Client: The target is a peroxiredoxin from Methylacidiphilum: MIKILTFILTVSRQSSRYQQFLEKLFFYHNQGYQIYIFCLDEGVKEIESLATLAEGVHVLGCAYANQARSLPVIEKATYGGLGLLADLIFGSDLIMAF

The starting binder is a nanobody: QVQLQESGGGSVQAGGSLTLSCAASGYTFSLYAMGWFRQAPGKENEGVAAISASGVLTTYADSVKGRFTISRDNAKDTVYLRMNSLKPEDTAIYYCASGRGRLNLLYGFDYWGQGTQVTVSS

The two are predicted to dock like this:
Amino acid sequence: MIKILTFILTVSRQSSRYQQFLEKLFFYHNQGYQIYIFCLDEGVKEIESLATLAEGVHVLGCAYANQARSLPVIEKATYGGLGLLADLIFGSDLIMAF
Amino acid sequence: QVQLQESGGGSVQAGGSLTLSCAASGYTFSLYAMGWFRQAPGKENEGVAAISASGVLTTYADSVKGRFTISRDNAKDTVYLRMNSLKPEDTAIYYCASGRGRLNLLYGFDYWGQGTQVTVSS
């Protein structure tokens, strides 16, 4: 059975919620989930560090939020808007927001 | 009227490669997930691979991971299955399917093609 988990990440490492996100990320990755992380708002600040984390962890970001913060476009990440997020939500077995 | 038409099937020796295509018409292809399923003689239908509407999410059965690649071209309303390192156990009728469901390879696919035969000999 294929298990897909999408995280919606709205905070950076400056938030206490970021540690909670990481704990869930590693827990479900160890359970064999295929993981997607859609970063928006302040979460786009974490795309670069998350993009190289591990095999089976896929990082995506809100293009608008990334550009508004003058952040670089990371080659390994996929960028888009609400349509991309909707695609992830409909395609996933589990959704968690931070 | 939704129509899905597979092509690219055929016979190949073990270790060979084939690419299946599925042309879609009669609906807004880019809003739908696509999948490939197969049925071998005497066996139940099984999911092989699926791809989300945007193409960002893909899933594969464990038996084909690393050997098969699903892709889509929303400008051509076509989904593909590139099959490498083929084995005799990959012999089956391959069906293209379309739906709005999850990519878990079990359910949520409402429209089905007629199938194309793939035969892999040793």

How does it sit on the target?

Consultant: Mostly through CDR2. Numbering each chain sequentially, without an antibody scheme, binder Ser52, Ala53 and Ser54 hydrogen-bond to target Asp87, on a helix. Binder Val56 rests against target Leu84, and binder Leu57 against target Tyr36, Leu88 and Gly91. The binder's Thr58 backbone bonds to target Gln34, while its Thr59 meets target Ile2 and Ile4. In CDR3, Leu105 and Leu106 touch target Ile2 and Met1, respectively. All structures and outcomes here are computed predictions, not measurements.

Client: Take that as the template, our running best. In the first trial, what happens to affinity with p.Ser54Thr/p.Arg102Leu?

Consultant: Predicted affinity falls. In the template, binder Ser54 bonds to target Asp87, and binder Arg102 skims target Phe90 through Asp93. The variant cannot be placed reliably. Losing a positive charge near target Asp93 might matter, but this trial cannot separate the changes.

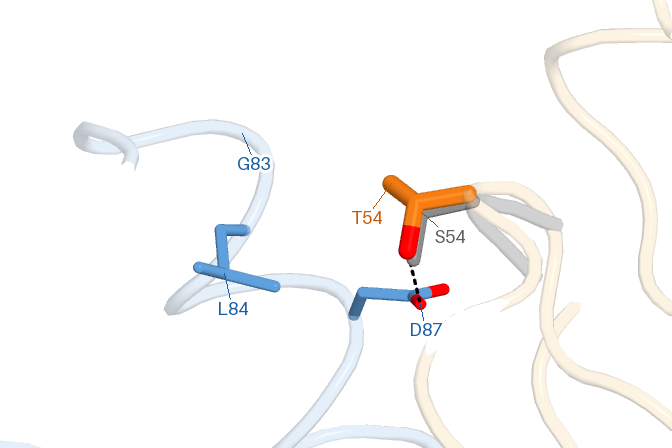
The p.Ser54Thr change near target Leu84 and Asp87, with the old side chain gray, the new one orange and target residues blue. Here and below, any dashes link polar atoms that lie close in one sampled model; the text counts only contacts that most of the models share.

Client: How does p.Ala53Ser/p.Ser54Thr alter the way the binder recognises the target?

Consultant: Predicted recognition is essentially unchanged. Binder Ser53 adds a side-chain hydrogen bond to target Asp87, and binder Thr54 keeps serine's contacts. That carboxylate may already have enough partners. Since threonine is tolerated here, suspicion for the previous result shifts toward p.Arg102Leu.

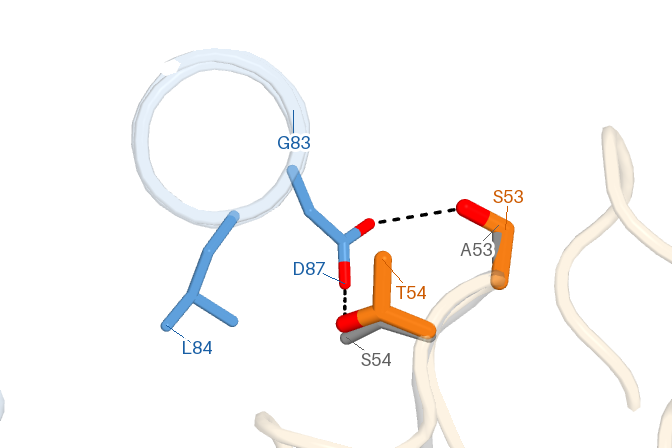
The p.Ala53Ser/p.Ser54Thr changes beside target Gly83, Leu84 and Asp87.

Client: Would you keep the p.Gly55His/p.Leu57Ile variant or drop it?

Consultant: Either way; modelled binding hardly shifts, so the template stays. Binder His55 only grazes target Asp87, as glycine does. Binder Ile57 retains leucine's partners and adds target Ile4, while binder Val56 reaches target Leu60. Extra contacts need not make a better design.

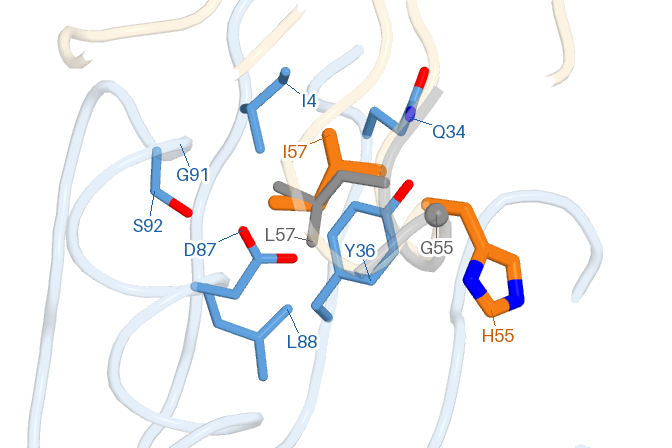
The p.Gly55His/p.Leu57Ile changes among target Ile4, Tyr36, Asp87 and Leu88.

Client: What happens to affinity when p.Leu106Ile is introduced?

Consultant: Computed affinity holds steady. Both side chains lie against target Met1, so this hydrophobic contact seems indifferent to where the branch falls.

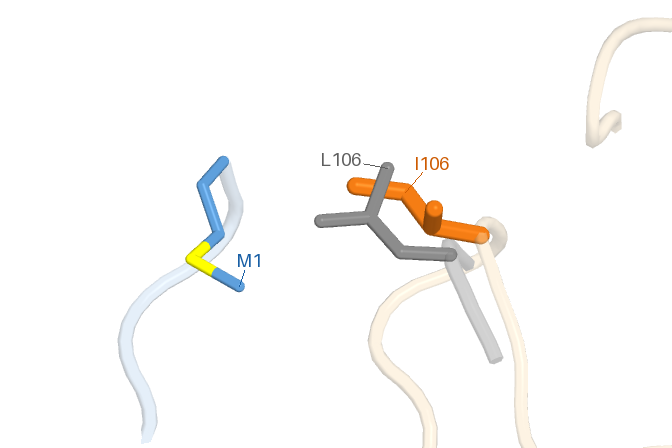
The p.Leu106Ile change next to target Met1.

Client: How does p.Thr59Ser affect recognition?

Consultant: It is predicted to stay about the same. Binder Thr59 sits against target Ile2 and Ile4, whereas serine, a methyl group smaller, only brushes them and Met1. This template apparently depends little on that packing.

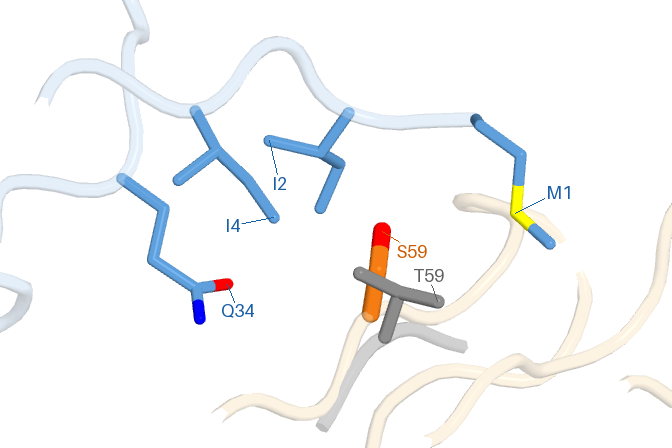
The p.Thr59Ser change near target Met1, Ile2 and Ile4.

Client: Keep or drop p.Leu106Val?

Consultant: Either would do; expected binding is similar, and the template stands. The shorter valine loses leucine's steady contact with target Met1, suggesting that this contact contributes little.

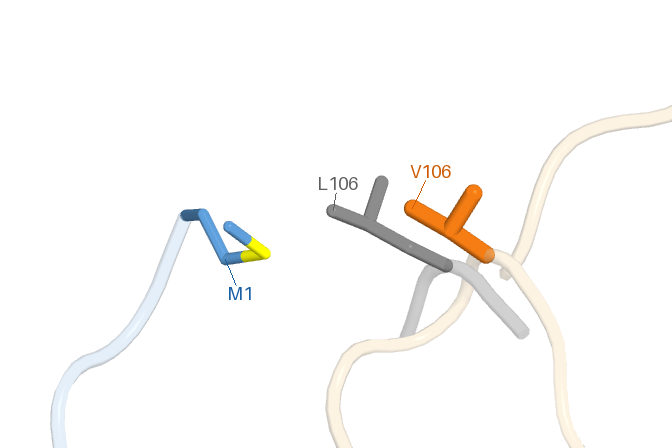
The p.Leu106Val change with target Met1.

Client: What does p.Ser52Gln do to affinity?

Consultant: Predicted affinity rises sharply, and this becomes the template. Binder Ser52 hydrogen-bonds to target Asp87; the longer glutamine bonds to that residue's backbone and also lies against it. Elsewhere, binder Ala50 and Thr59 gain contact with target Met1, and Thr59 bonds to the backbone of target Ile2. Glutamine's reach plausibly lets CDR2 settle against both the helix and the start of the target chain.

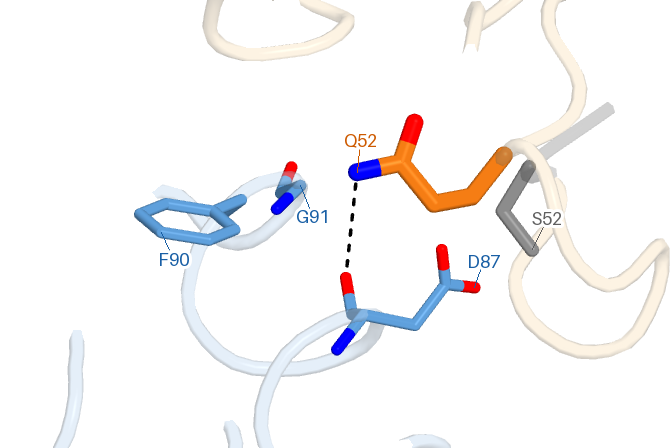
The p.Ser52Gln change beside target Asp87, Phe90 and Gly91.

Client: How does recognition respond to p.Gln52Ser/p.Ser54Thr?

Consultant: It worsens in the prediction. Binder Ser52 still bonds to target Asp87, but glutamine's hold on the backbone goes. Binder Ala50 and Thr59 leave target Met1, and binder Thr58 loses a backbone bond to target Tyr36. New packing by binder Thr54, Arg102 and Leu106 does not compensate. The reversal at position 52 is the likelier cause, given the previous trial.

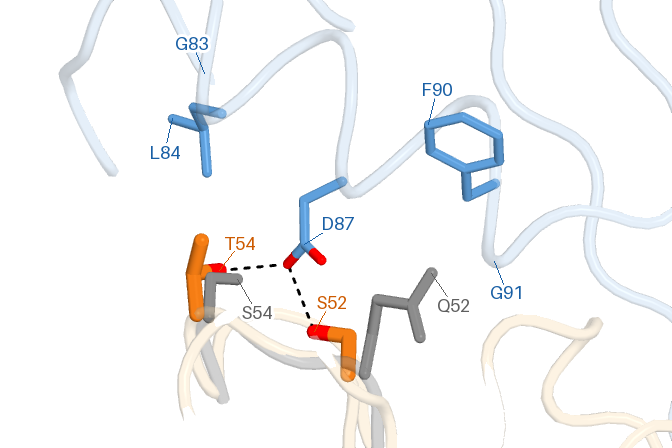
The p.Gln52Ser/p.Ser54Thr changes near target Leu84, Asp87 and Gly91.

Client: Would you keep p.Thr58Ile/p.Leu103Ile?

Consultant: Drop it; predicted binding suffers badly. In the template, binder Thr58 bonds through its backbone to target Gln34 and Tyr36, while binder Leu103 rests on target Gly91 and shares a backbone hydrogen bond with it. The variant has no dependable placement. Isoleucine branches close to the backbone and might disturb such bonds, but neither change can be singled out.

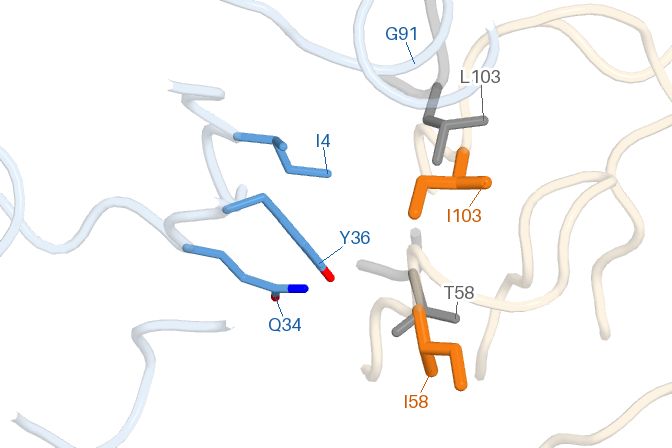
The p.Thr58Ile/p.Leu103Ile changes with target Ile4, Gln34, Tyr36 and Gly91.

Client: What happens to affinity with p.Leu57Phe?

Consultant: Computed affinity falls steeply. Binder Leu57 fits among target Ile4, Tyr36, Leu88 and Gly91. Phenylalanine trades target Ile4 and Gly91 for Leu60, Leu84 and Asp87. Meanwhile, binder Ala50 and Gln52 lose their packing, and binder Thr58 its bond to target Gln34. The ring seems too bulky to fit without displacing its neighbours.

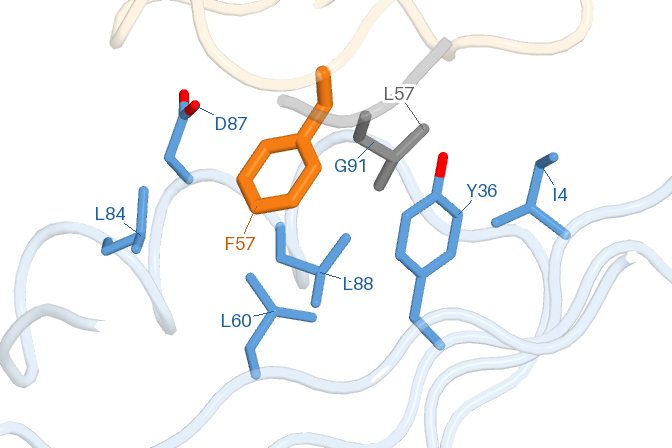
The p.Leu57Phe change among target Tyr36, Leu60, Leu84 and Leu88.

Client: How does p.Thr58Leu alter recognition?

Consultant: Modelled recognition improves, and the change joins the template. Binder Leu58 makes the same backbone bonds to target Gln34 and Tyr36 as threonine, so the contacts do not explain the gain.

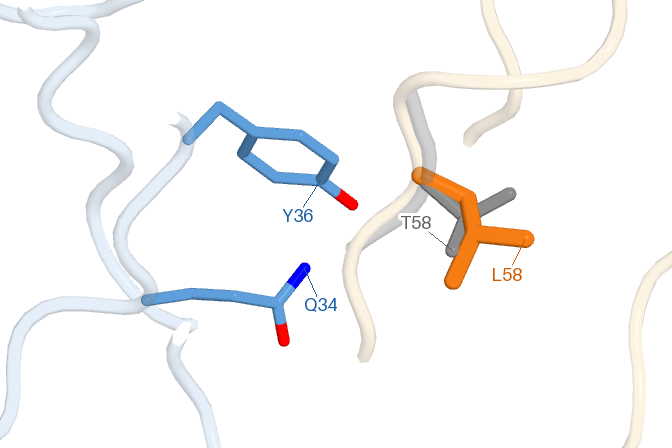
The p.Thr58Leu change beside target Gln34 and Tyr36.

Client: Is p.Val56Thr one to keep or drop?

Consultant: Drop it; binding is predicted to be much weaker. Binder Val56 leans on target Leu84, and with threonine no convincing complex emerges. The side chains are similar in shape, so the likely problem is a polar hydroxyl facing a hydrophobic surface.

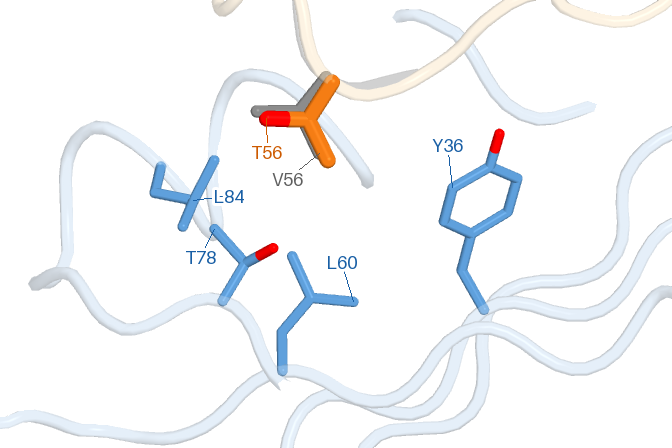
The p.Val56Thr change, overlaid on the template's pose, near target Tyr36, Leu60 and Leu84.

Client: Where does affinity go with p.Leu103Asp?

Consultant: Far down, by prediction. Binder Leu103 offers target Gly91 both nonpolar packing and a backbone bond; the aspartate variant cannot be positioned with confidence. Burying a charge there is probably costly, and target Asp93 might also repel it.

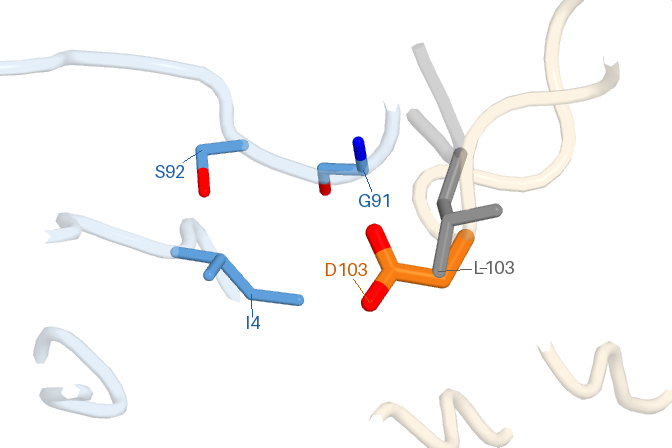
The p.Leu103Asp change near target Ile4, Gly91 and Ser92.

Client: What does p.Leu57Phe/p.Leu58Asp do to recognition?

Consultant: Predicted recognition worsens greatly. Binder Phe57 again leaves target Ile4 and Gly91, and binder Asp58 loses the backbone bonds, merely brushing target Tyr36. Binder Leu103 gains target Ile4, but binder Ala50 and Thr59 let go of target Met1. Phenylalanine alone is already damaging, so aspartate's share is unclear.

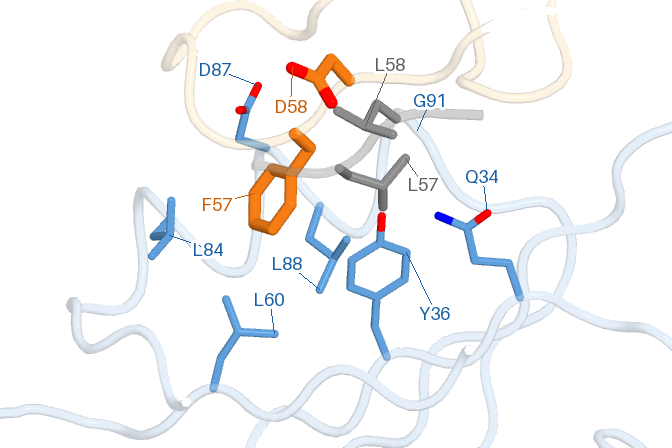
The p.Leu57Phe/p.Leu58Asp changes among target Gln34, Tyr36, Leu84 and Leu88.

Client: Would you keep p.Thr59Ser on the present template?

Consultant: Drop it; expected binding suffers severely. Binder Thr59 now touches target Met1 and Ile4 and bonds to the backbone of target Ile2, and the serine variant finds no reliable fit. The same change is neutral on the starting design. Threonine's methyl group may matter once the residue is more closely engaged, supplying packing and orienting the hydroxyl.

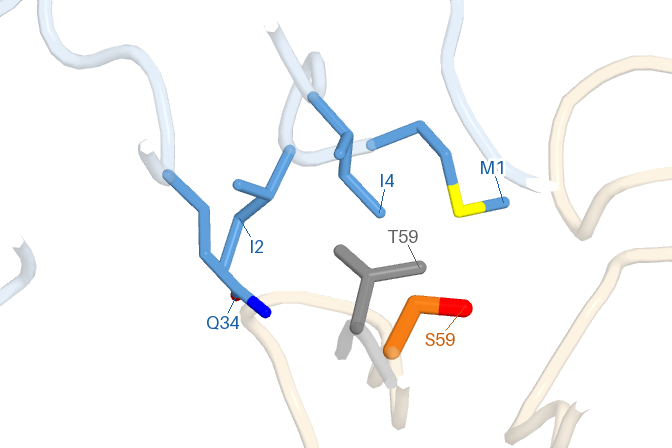
The p.Thr59Ser change beside target Met1, Ile2, Ile4 and Gln34.

Client: What happens to affinity with p.Val56Gly/p.Thr59Ser?

Consultant: Modelled affinity falls a long way, and the binder's placement becomes uncertain. Glycine removes the side chain that meets target Leu84, while serine removes the methyl near target Met1 and Ile4. Since p.Thr59Ser alone is so harmful here, glycine's own cost cannot be judged.

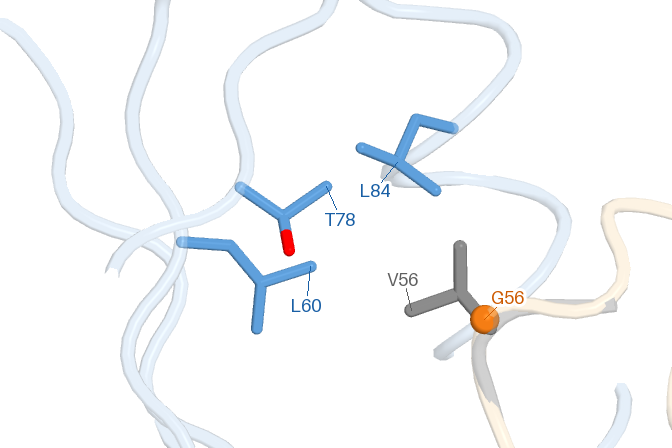
The p.Val56Gly change, overlaid on the template's pose, with target Leu60, Thr78 and Leu84.

Client: How does p.Leu31Thr/p.Ser54Thr alter recognition?

Consultant: Predicted recognition improves, and both changes enter the template. Binder position 31, in CDR1, has no lasting target contact before or after, and binder Thr54 keeps serine's bonds and packing with target Asp87. Binder Gln52 newly touches target Gly91, which may reflect a snugger fit. Neither change can take the credit alone.

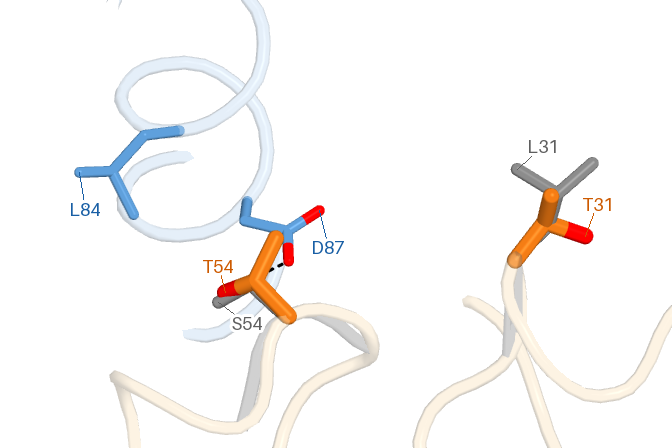
The p.Leu31Thr/p.Ser54Thr changes, with target Leu84 and Asp87.

Client: Keep or drop p.Gly101Asn/p.Arg102Gln?

Consultant: Drop it; computed binding is far poorer. Binder Gly101 and Arg102 only skim the target around Phe90 and Gly91, yet the variant yields no trustworthy arrangement. Such light contacts hardly explain that. Glycine's flexibility or arginine's charge may support CDR3, but the trial cannot say which.

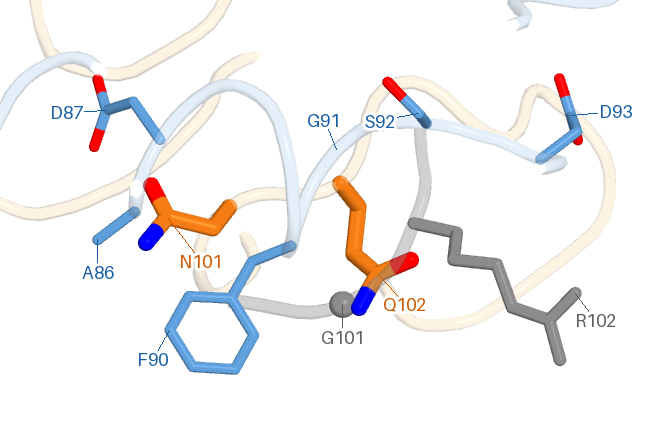
The p.Gly101Asn/p.Arg102Gln changes, overlaid on the template's pose, near target Phe90, Gly91, Ser92 and Asp93.

Client: What does p.Asp110Leu do to affinity?

Consultant: Predicted affinity holds about steady, so the template stays. Neither side chain has a stable target contact, which probably explains why so large a chemical difference matters so little.

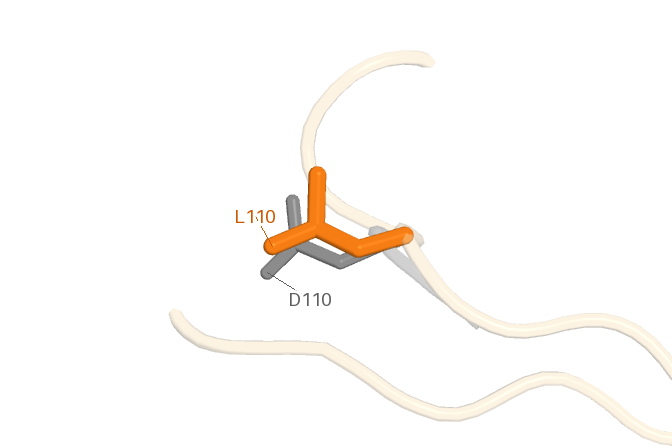
The p.Asp110Leu change, with no target residue close enough to draw.

Client: Which design comes out best overall?

Consultant: The one carrying p.Leu31Thr/p.Ser52Gln/p.Ser54Thr/p.Thr58Leu: QVQLQESGGGSVQAGGSLTLSCAASGYTFSTYAMGWFRQAPGKENEGVAAIQATGVLLTYADSVKGRFTISRDNAKDTVYLRMNSLKPEDTAIYYCASGRGRLNLLYGFDYWGQGTQVTVSS

It is predicted to bind far better than the starting design, with a confidently modelled interface.

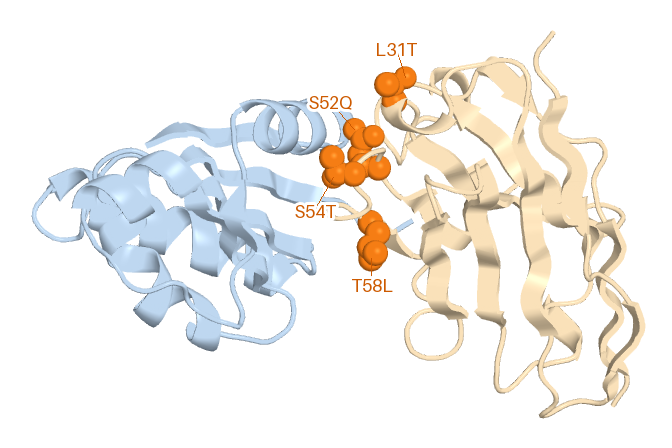
The whole final complex, with the target pale blue, the binder pale orange and side chains that differ from the start as orange spheres.

Client: So what does this target want from a binder?

Consultant: The predictions favor a CDR2 that spans the target's helix and neighbouring strands. Around target Asp87, they favor hydrogen-bonding side chains: glutamine at binder position 52, long enough to reach the backbone, and a small hydroxyl-bearing residue at 54. Next come aliphatic side chains, with binder Val56 against target Leu84 and binder Leu57 among target Ile4, Tyr36, Leu88 and Gly91. Binder position 58 bonds through its backbone to target Gln34 and Tyr36, with leucine preferred to threonine, and binder Thr59 holds target Met1, Ile2 and Ile4.

In CDR3, the predictions favor keeping Leu103 against target Gly91. Binder Asn104 bonds to target Met1, Ile2 and Asp93, and the binder's framework residues Tyr60, Asp62 and Lys65 meet target Ile2, though no trial probes these positions.

They disfavor an aromatic ring at binder position 57, a polar group at 56, a negative charge at 103, serine at 59 once that position is closely engaged, and replacing Gly101 and Arg102 together. Binder positions 106 and 110 tolerate the changes tried, but as position 59 shows, tolerance on one template may not carry over to the next.